Engineer: How does an antibody grip a site where hydrophobic strand residues lie among charges of both signs, bordered by loops rich in aspartate? The target is a DUF6314 domain-containing protein from Pseudonocardiaceae.

Target sequence: MPFAITDLTAHFAGSWRLSREIVATDGEPIGTADGEAVFTVEDGVLVYRETGRMRLGAYTGPMSRTLRYHPAGGGRAAVHFDHGGFFHDLDLSTGAWATDHPCRDDIYRGEYLVLDAGHWRQEWVVTGPAKDHVITTRFTRG

Starting Fv: VH: QVQLVQSGAEVKKPGASVKVSCKASGYNLTDFAMHWVRQAPGQGLEWMGYIYPRKGKTKYNEKFKGKATMTSDTSASTAYMELSSLRSDDTAVYYCARDYDLLLDDEYWGQGTTVTVSS VL: DIVMTQSPSTLSASVGDRVTITCKASQSIKNYLAWYQQKPGKAPKLLISDDNILMSGVPSRFSGSGSGTEFTLTISSLQPDDFATYFCQQEHGDTTTFGQGTKLEIK

Predicted structure:
Amino acid sequence: MPFAITDLTAHFAGSWRLSREIVATDGEPIGTADGEAVFTVEDGVLVYRETGRMRLGAYTGPMSRTLRYHPAGGGRAAVHFDHGGFFHDLDLSTGAWATDHPCRDDIYRGEYLVLDAGHWRQEWVVTGPAKDHVITTRFTRG
Amino acid sequence: QVQLVQSGAEVKKPGASVKVSCKASGYNLTDFAMHWVRQAPGQGLEWMGYIYPRKGKTKYNEKFKGKATMTSDTSASTAYMELSSLRSDDTAVYYCARDYDLLLDDEYWGQGTTVTVSS
Amino acid sequence: DIVMTQSPSTLSASVGDRVTITCKASQSIKNYLAWYQQKPGKAPKLLISDDNILMSGVPSRFSGSGSGTEFTLTISSLQPDDFATYFCQQEHGDTTTFGQGTKLEIK
């Protein structure tokens, strides 16, 4: 049963451990990542910062990403890339949300699921003429 | 980290062929499309096409159909682009570039390979 | 093919100037436009994807705007490292195409 969000900032603010898997749509593994995601409140914006390490085949290297969640009341937000471009909408009032972001000939289809106060996940299915993989990220409060 | 290292400069005569290599490290070549782009001296960039090894797929700019052939050798982590029937206006720097993903990674480019076609 | 036309072809400016470079498409490309920077002897570097998404490590003085057929790249306060050639690229059709380039030179 999804965990409903009534205050996006209150639920997400703070630190989360993350675990990520990247798999081709035919099931072949592409890579993994492990790290930390931190949400901080900056001028009314919930700023998501992840850092960690990514493994692609035999290679391991650092990873980082910043997103900006602009709260729109309750469990709702507009999610933007770090420097301003719109990424996708978000409404976690029921604890689950599906969205998409078209980019060129590719489509990024995302799903959010909040499991409880300390666990949530994203899944992004990325498809296009030269692209086909699934990115699953699991977050645990800590 | 992802790195793309291309073969060295080539000097060819009109009518010959050239095969440019692009050796990938830091990821599995099979998992991402590889684009080829050329730049004639003092000119802009011209997209030639891509190869996506996982699906066995190629896509060519219509201008280069029948002229360019893109292949890969996944066991050697190397993509190839071959041009046939070279003309003087094929003189350019040829780049490989790995397709990027908004959620995973930045774009990566090879250093470029200069191909000079002269009689 | 979708033709991308940049203006100006050459732009002279001083450090600290605000500069804009325009790119026009022969038909609508929605927001599927990228901006690249290229310095002599180097591969192009992607600065902006999807018109206004700044790539990681690109300074915040760079910004993109526009949609449909007309797009601009803006550098809010020009730095010495910004003197380069800039290209737009449409990513909407089956065949991607680039603008002819804008050379940004020191005044």

Analyst: It has to cover the nonpolar surface while giving the polar groups partners. None of these binders has been made or assayed; structures and binding effects alike are predictions. HC and LC mark the binder's heavy and light chains, and unprefixed residues belong to the target. Numbering runs sequentially along each chain, without an antibody scheme. Each design is compared with the reference, the best so far.

Engineer: Do HC Y100→W, HC L103→I and LC N52→S make the binder stick better?

Analyst: No, predicted binding is worse. In CDR-H3, HC L103 nestles against F87, Y108, W124 and I135. Isoleucine, which branches nearer the backbone, loses F87 and a backbone hydrogen bond to R65. The tryptophan adds contact with C103, and LC 52 only grazes G85 either way. Poorer isoleucine fit is plausible, but not isolated.

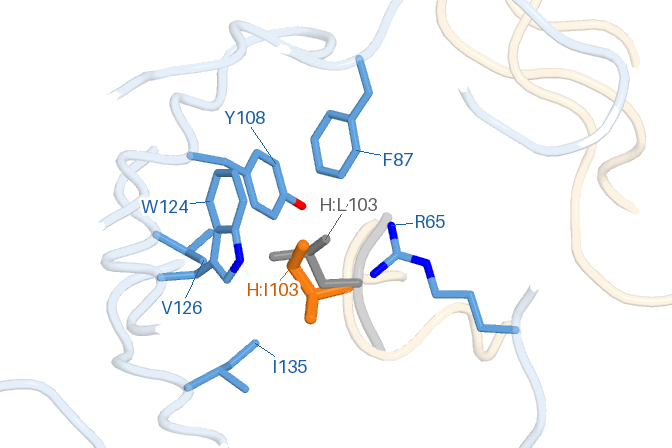
HC L103→I near target R65, F87, Y108 and W124, with the old side chain gray, the new one orange and target residues blue. Each close-up shows one of several predicted models, with close polar atoms joined by dashes; a bond that most other predictions lack is treated as absent in the text.

Engineer: HC D101→H with LC Y32→N: good idea or bad idea for binding?

Analyst: Good idea; predicted affinity rises, and this becomes the reference. The histidine keeps the aspartate's hydrogen bond to H133 and trades packing on Y108 for V126, K131 and H133. In CDR-L1, tyrosine simply rests on R104, whereas asparagine also bonds to its backbone. Either replacement could supply the gain.

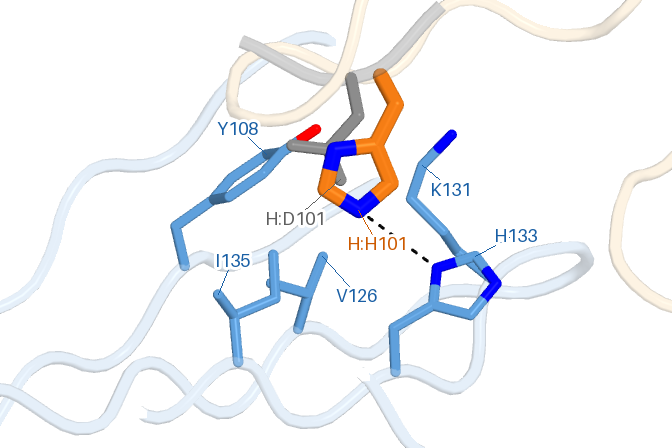
HC D101→H among target Y108, V126, K131 and H133.

Engineer: Would HC E107→R and LC I53→E disrupt binding?

Analyst: Yes, modelled binding suffers. HC 107 has no stable contact with either side chain. In CDR-L2, the glutamate keeps isoleucine's contact with F81 and adds a salt bridge to R65. The contacts don't explain the loss, though stripping water from a carboxylate beside an aromatic ring may cost more than the bridge repays.

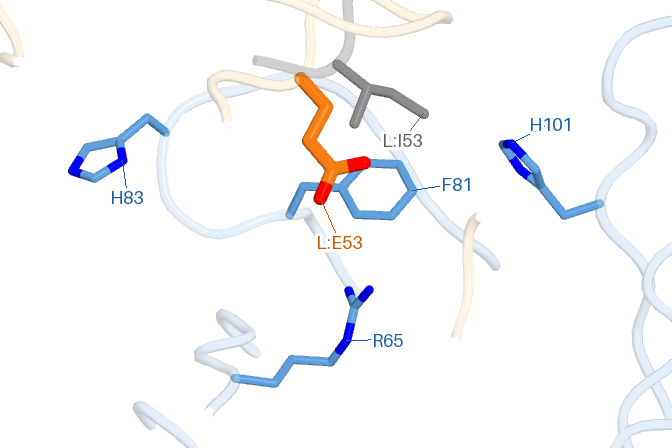
LC I53→E beside target R65 and F81.

Engineer: Do HC Y52→F and HC Y100→W tighten the grip?

Analyst: No, predicted binding stays roughly where it is, so neither is kept. In CDR-H2, phenylalanine covers A130, K131 and D132 just as tyrosine does, suggesting the hydroxyl matters little here. The tryptophan again reaches C103, without a net benefit for the pair.

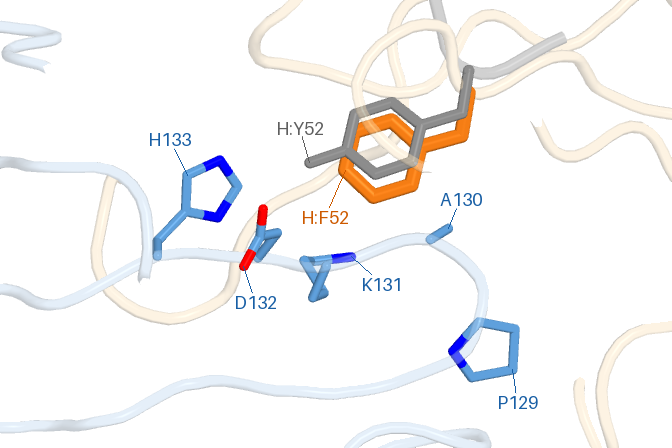
HC Y52→F against target A130, K131 and D132.

Engineer: Is HC K55→D with LC D94→Y a good or bad idea?

Analyst: Bad idea; computed binding drops. HC K55 lies against D132, while aspartate makes no lasting contact, perhaps because the two acids repel. Nearby, HC R54 loses its salt bridge to D26 and HC K57 its hydrogen bond to P129. LC 94 also gives up its faint touch on D105 and P129, so the blame may be shared.

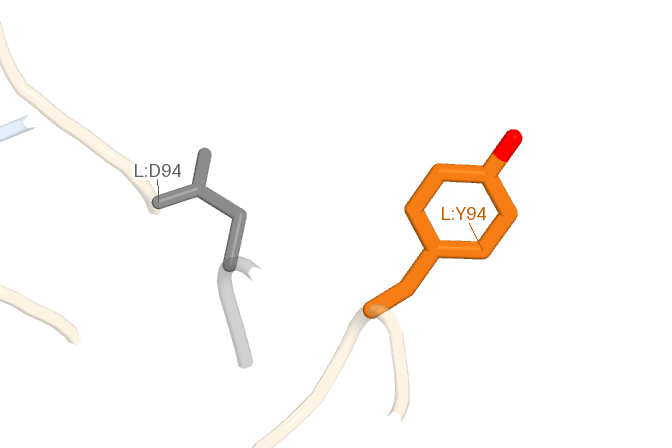
LC D94→Y, with the old binder laid onto the new pose and no target residue close enough to draw.

Engineer: Would HC L102→V and HC E107→Q disturb binding?

Analyst: Yes, it is expected to weaken. Valine preserves the leucine's backbone hydrogen bonds to R65 and Y108 and its packing on F81, C103 and Y108, but no longer reaches target H101. HC Y100 and LC N32 also lose packing on R104. HC 107 stays uninvolved, making the shorter side chain the likelier cause.

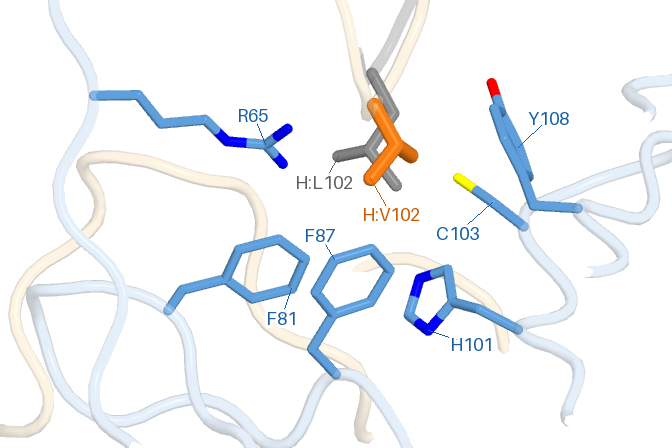
HC L102→V among target F81, H101, C103 and Y108.

Engineer: Does the binder hold better with HC H101→Y and LC N32→Y?

Analyst: No, predicted binding is far worse. HC Y101 retains the histidine's contacts and adds Y108 and I135, while LC Y32 forfeits the hydrogen bond to the R104 backbone. That lost bond may matter, or the larger ring may fit with strain. Touching more residues is no guarantee of a better fit.

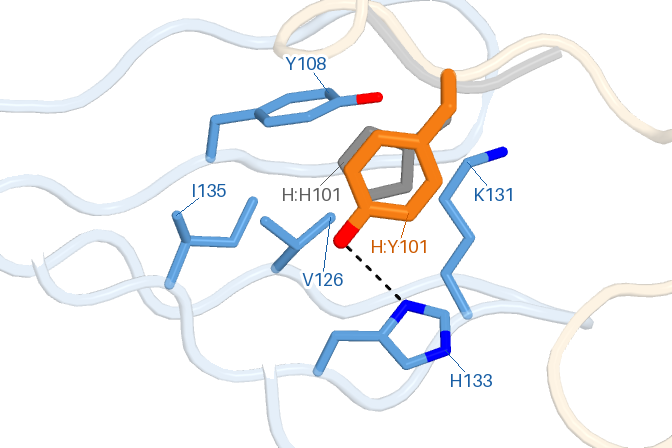
HC H101→Y among target Y108, V126, K131, H133 and I135.

Engineer: LC G93→N alone: good idea or bad?

Analyst: Good idea; modelled affinity rises, and the reference takes it on. This CDR-L3 glycine only brushes D105, whereas asparagine makes a backbone hydrogen bond to it. Replacing flexible glycine may steady the loop. Elsewhere, HC K55 gains a salt bridge to D132 and LC E91 loses one to R104.

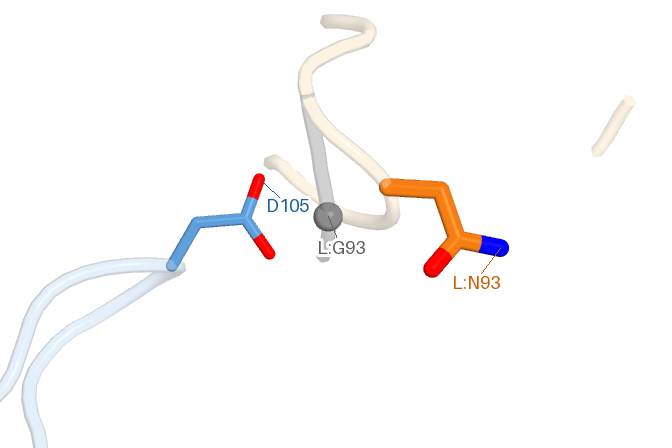
LC G93→N beside target D105.

Engineer: Would LC S49→E disrupt binding?

Analyst: No, binding looks undisturbed in the prediction, and the reference stands. This framework serine scarcely reaches C103 and R104. Glutamate packs against both and forms a salt bridge with R104, but that attraction may only offset the cost of desolvating the charges.

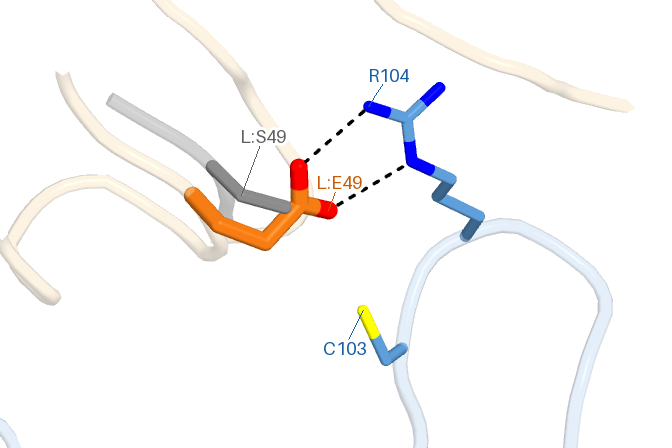
LC S49→E next to target C103 and R104.

Engineer: Do HC Y52→D, HC L103→M and LC D50→P improve binding?

Analyst: No, they are predicted to weaken it. Aspartate gives up the tyrosine's packing on A130 and D132. Methionine, like isoleucine earlier, loses F87 and the backbone bond to R65. Proline keeps contact with C103 and adds R104. The heavy-chain losses offer a reasonable explanation, though the three effects cannot be separated.

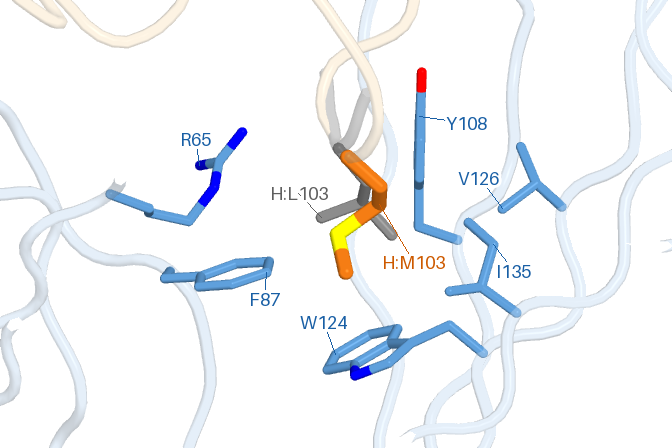
HC L103→M near target R65, F87, Y108 and W124.

Engineer: HC Y100→W, HC E107→D and LC H92→A: a good or bad combination?

Analyst: Good; computed affinity rises, and all three enter the reference. Tryptophan keeps the tyrosine's packing on R104 and backbone bond to K131, and adds C103. HC 107 loses a marginal touch on R104, while LC 92 still skims D105. Elsewhere, LC D51 engages F81 and the G85 backbone. The broader ring may help, but it also appears in two designs that bring no gain, so the credit belongs to the combination.

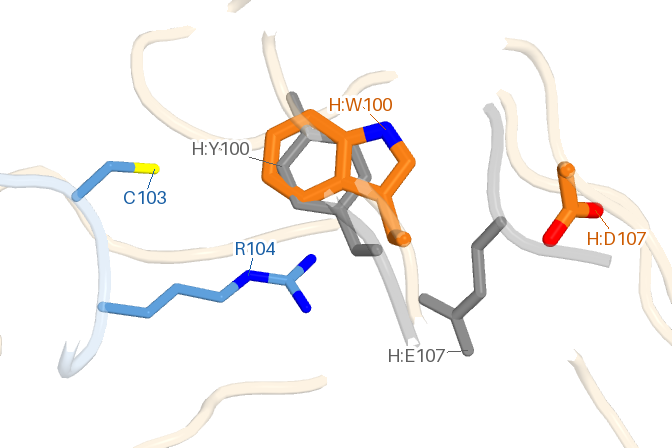
HC Y100→W and HC E107→D with target C103 and R104.

Engineer: Would LC S56→T and LC A92→N harm binding?

Analyst: No, modelled binding is about the same, and neither is carried forward. LC 56 loses a glancing contact with S64, and LC 92 remains at the fringe of D105. Both seem too peripheral for these modest changes to register.

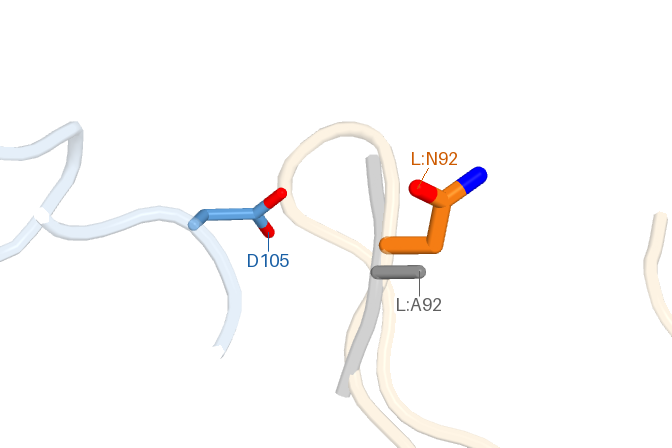
LC A92→N near target D105.

Engineer: Does HC K57→R make it stick better?

Analyst: No, predicted binding stays about level, so lysine remains. The lysine donates a hydrogen bond to the P129 backbone, while arginine leans against that proline instead. The charge is conserved, and the exchange appears even.

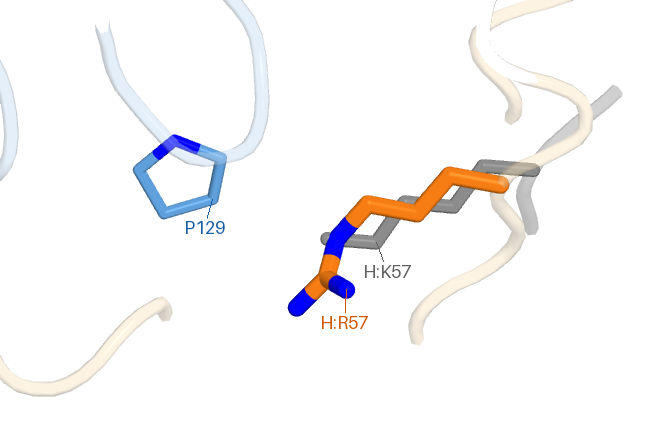
HC K57→R beside target P129.

Engineer: HC W100→N with LC D94→W: good idea or bad?

Analyst: Bad idea; expected binding drops sharply. Asparagine keeps the backbone bond to K131 but loses the ring's packing on C103 and R104, and HC L102 loses its bond to R65. LC W94 keeps the aspartate's backbone bond to D105 and contact with P129 while removing a repulsion with D105. That looks benign, so the missing ring at HC 100 is the main suspect.

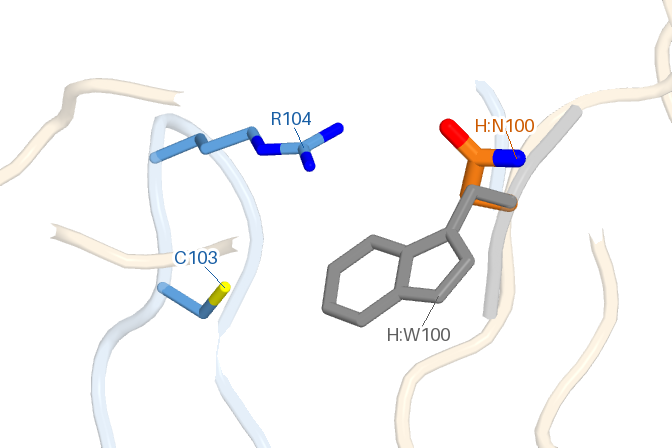
HC W100→N beside target C103 and R104.

Engineer: Would HC W100→Y, LC E91→V and LC T95→N disrupt binding?

Analyst: Yes, predicted binding weakens. Tyrosine gives up C103, and valine still touches R104 but cannot replace the glutamate's salt bridge. Removing that acid from beside D105 and D106 apparently fails to compensate. LC 95 loses only a faint contact with D105.

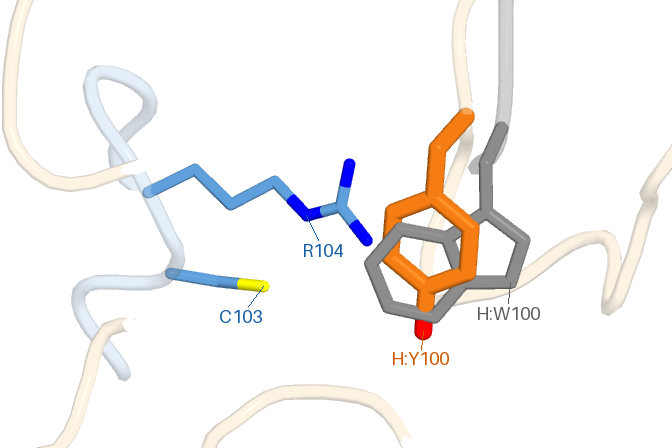
HC W100→Y against target C103 and R104.

Engineer: Do HC F32→E and LC A92→Y strengthen binding?

Analyst: No, computed binding is worse. In CDR-H1, HC F32 sits against I30 and H133. Glutamate holds neither, and neighbouring HC D31 loses its backbone bond to H133. LC 92 still hardly meets D105, which points toward the lost phenyl ring as the cause.

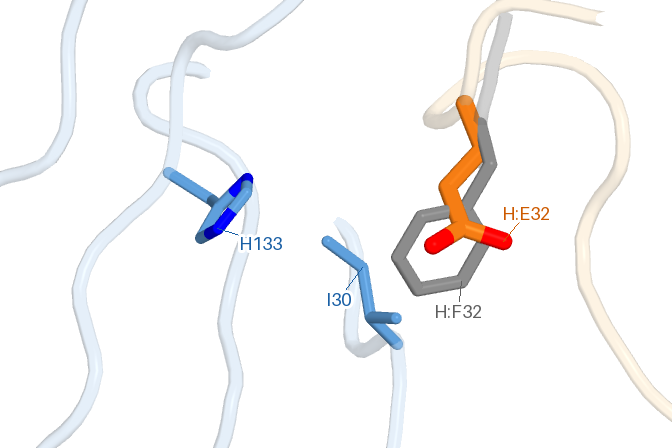
HC F32→E near target I30 and H133.

Engineer: LC N32→D: good or bad for binding?

Analyst: Neither, really. Predicted binding holds steady, and asparagine stays. The similarly shaped aspartate keeps both the packing on R104 and the hydrogen bond to its backbone, and adds C103. No salt bridge appears, suggesting that shape and hydrogen bonding count for more than charge here.

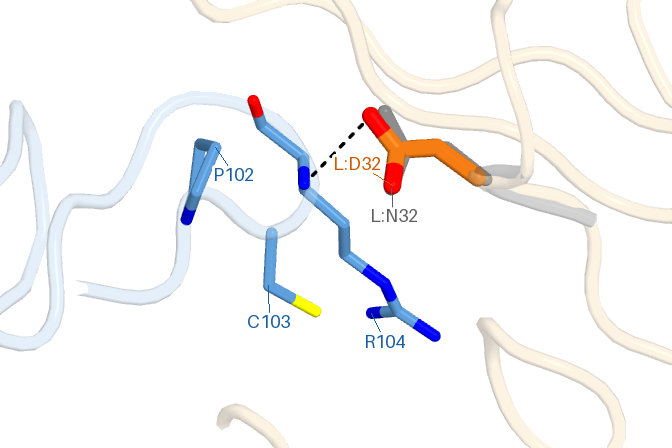
LC N32→D alongside target P102, C103 and R104.

Engineer: Which design comes out best overall?

Analyst: The one carrying HC Y100→W, HC D101→H, HC E107→D, LC Y32→N, LC H92→A and LC G93→N. It is predicted to bind far better than the start, and its interface is modelled with confidence.

Its sequence: VH: QVQLVQSGAEVKKPGASVKVSCKASGYNLTDFAMHWVRQAPGQGLEWMGYIYPRKGKTKYNEKFKGKATMTSDTSASTAYMELSSLRSDDTAVYYCARDWHLLLDDDYWGQGTTVTVSS VL: DIVMTQSPSTLSASVGDRVTITCKASQSIKNNLAWYQQKPGKAPKLLISDDNILMSGVPSRFSGSGSGTEFTLTISSLQPDDFATYFCQQEANDTTTFGQGTKLEIK

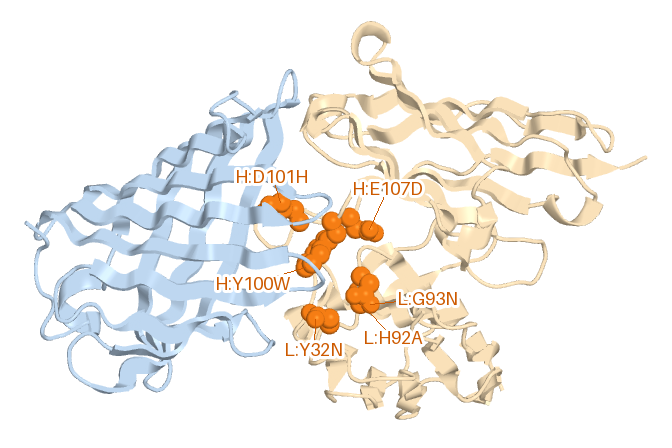
The whole final complex, with the target pale blue, the binder pale orange and side chains that differ from the start as orange spheres.

Engineer: What does this target want from a binder?

Analyst: The predictions favor an aromatic and aliphatic CDR-H3 at the centre. That means a large ring at HC 100 against C103 and R104, histidine at HC 101 bonding to H133, and leucines at HC 102 and HC 103 against F81, F87, Y108 and W124. Around it, they favor rings at HC 32 and HC 52, and lysine at HC 55 near D132.

On the light chain, they favor polar partners for the loop carrying R104 and D105: asparagine or aspartate at LC 32, glutamate at LC 91 and asparagine at LC 93. Only the gain at LC 93 is isolated; most other preferences are inferred from grouped replacements.

The changes to avoid, on these predictions, are shortening or reshaping the central leucines, pairing tyrosines at HC 101 and LC 32, placing an acid by D132, and trading interface rings for small polar or acidic side chains. An added salt bridge, as at LC 49 or LC 53, is not enough reason to expect tighter binding.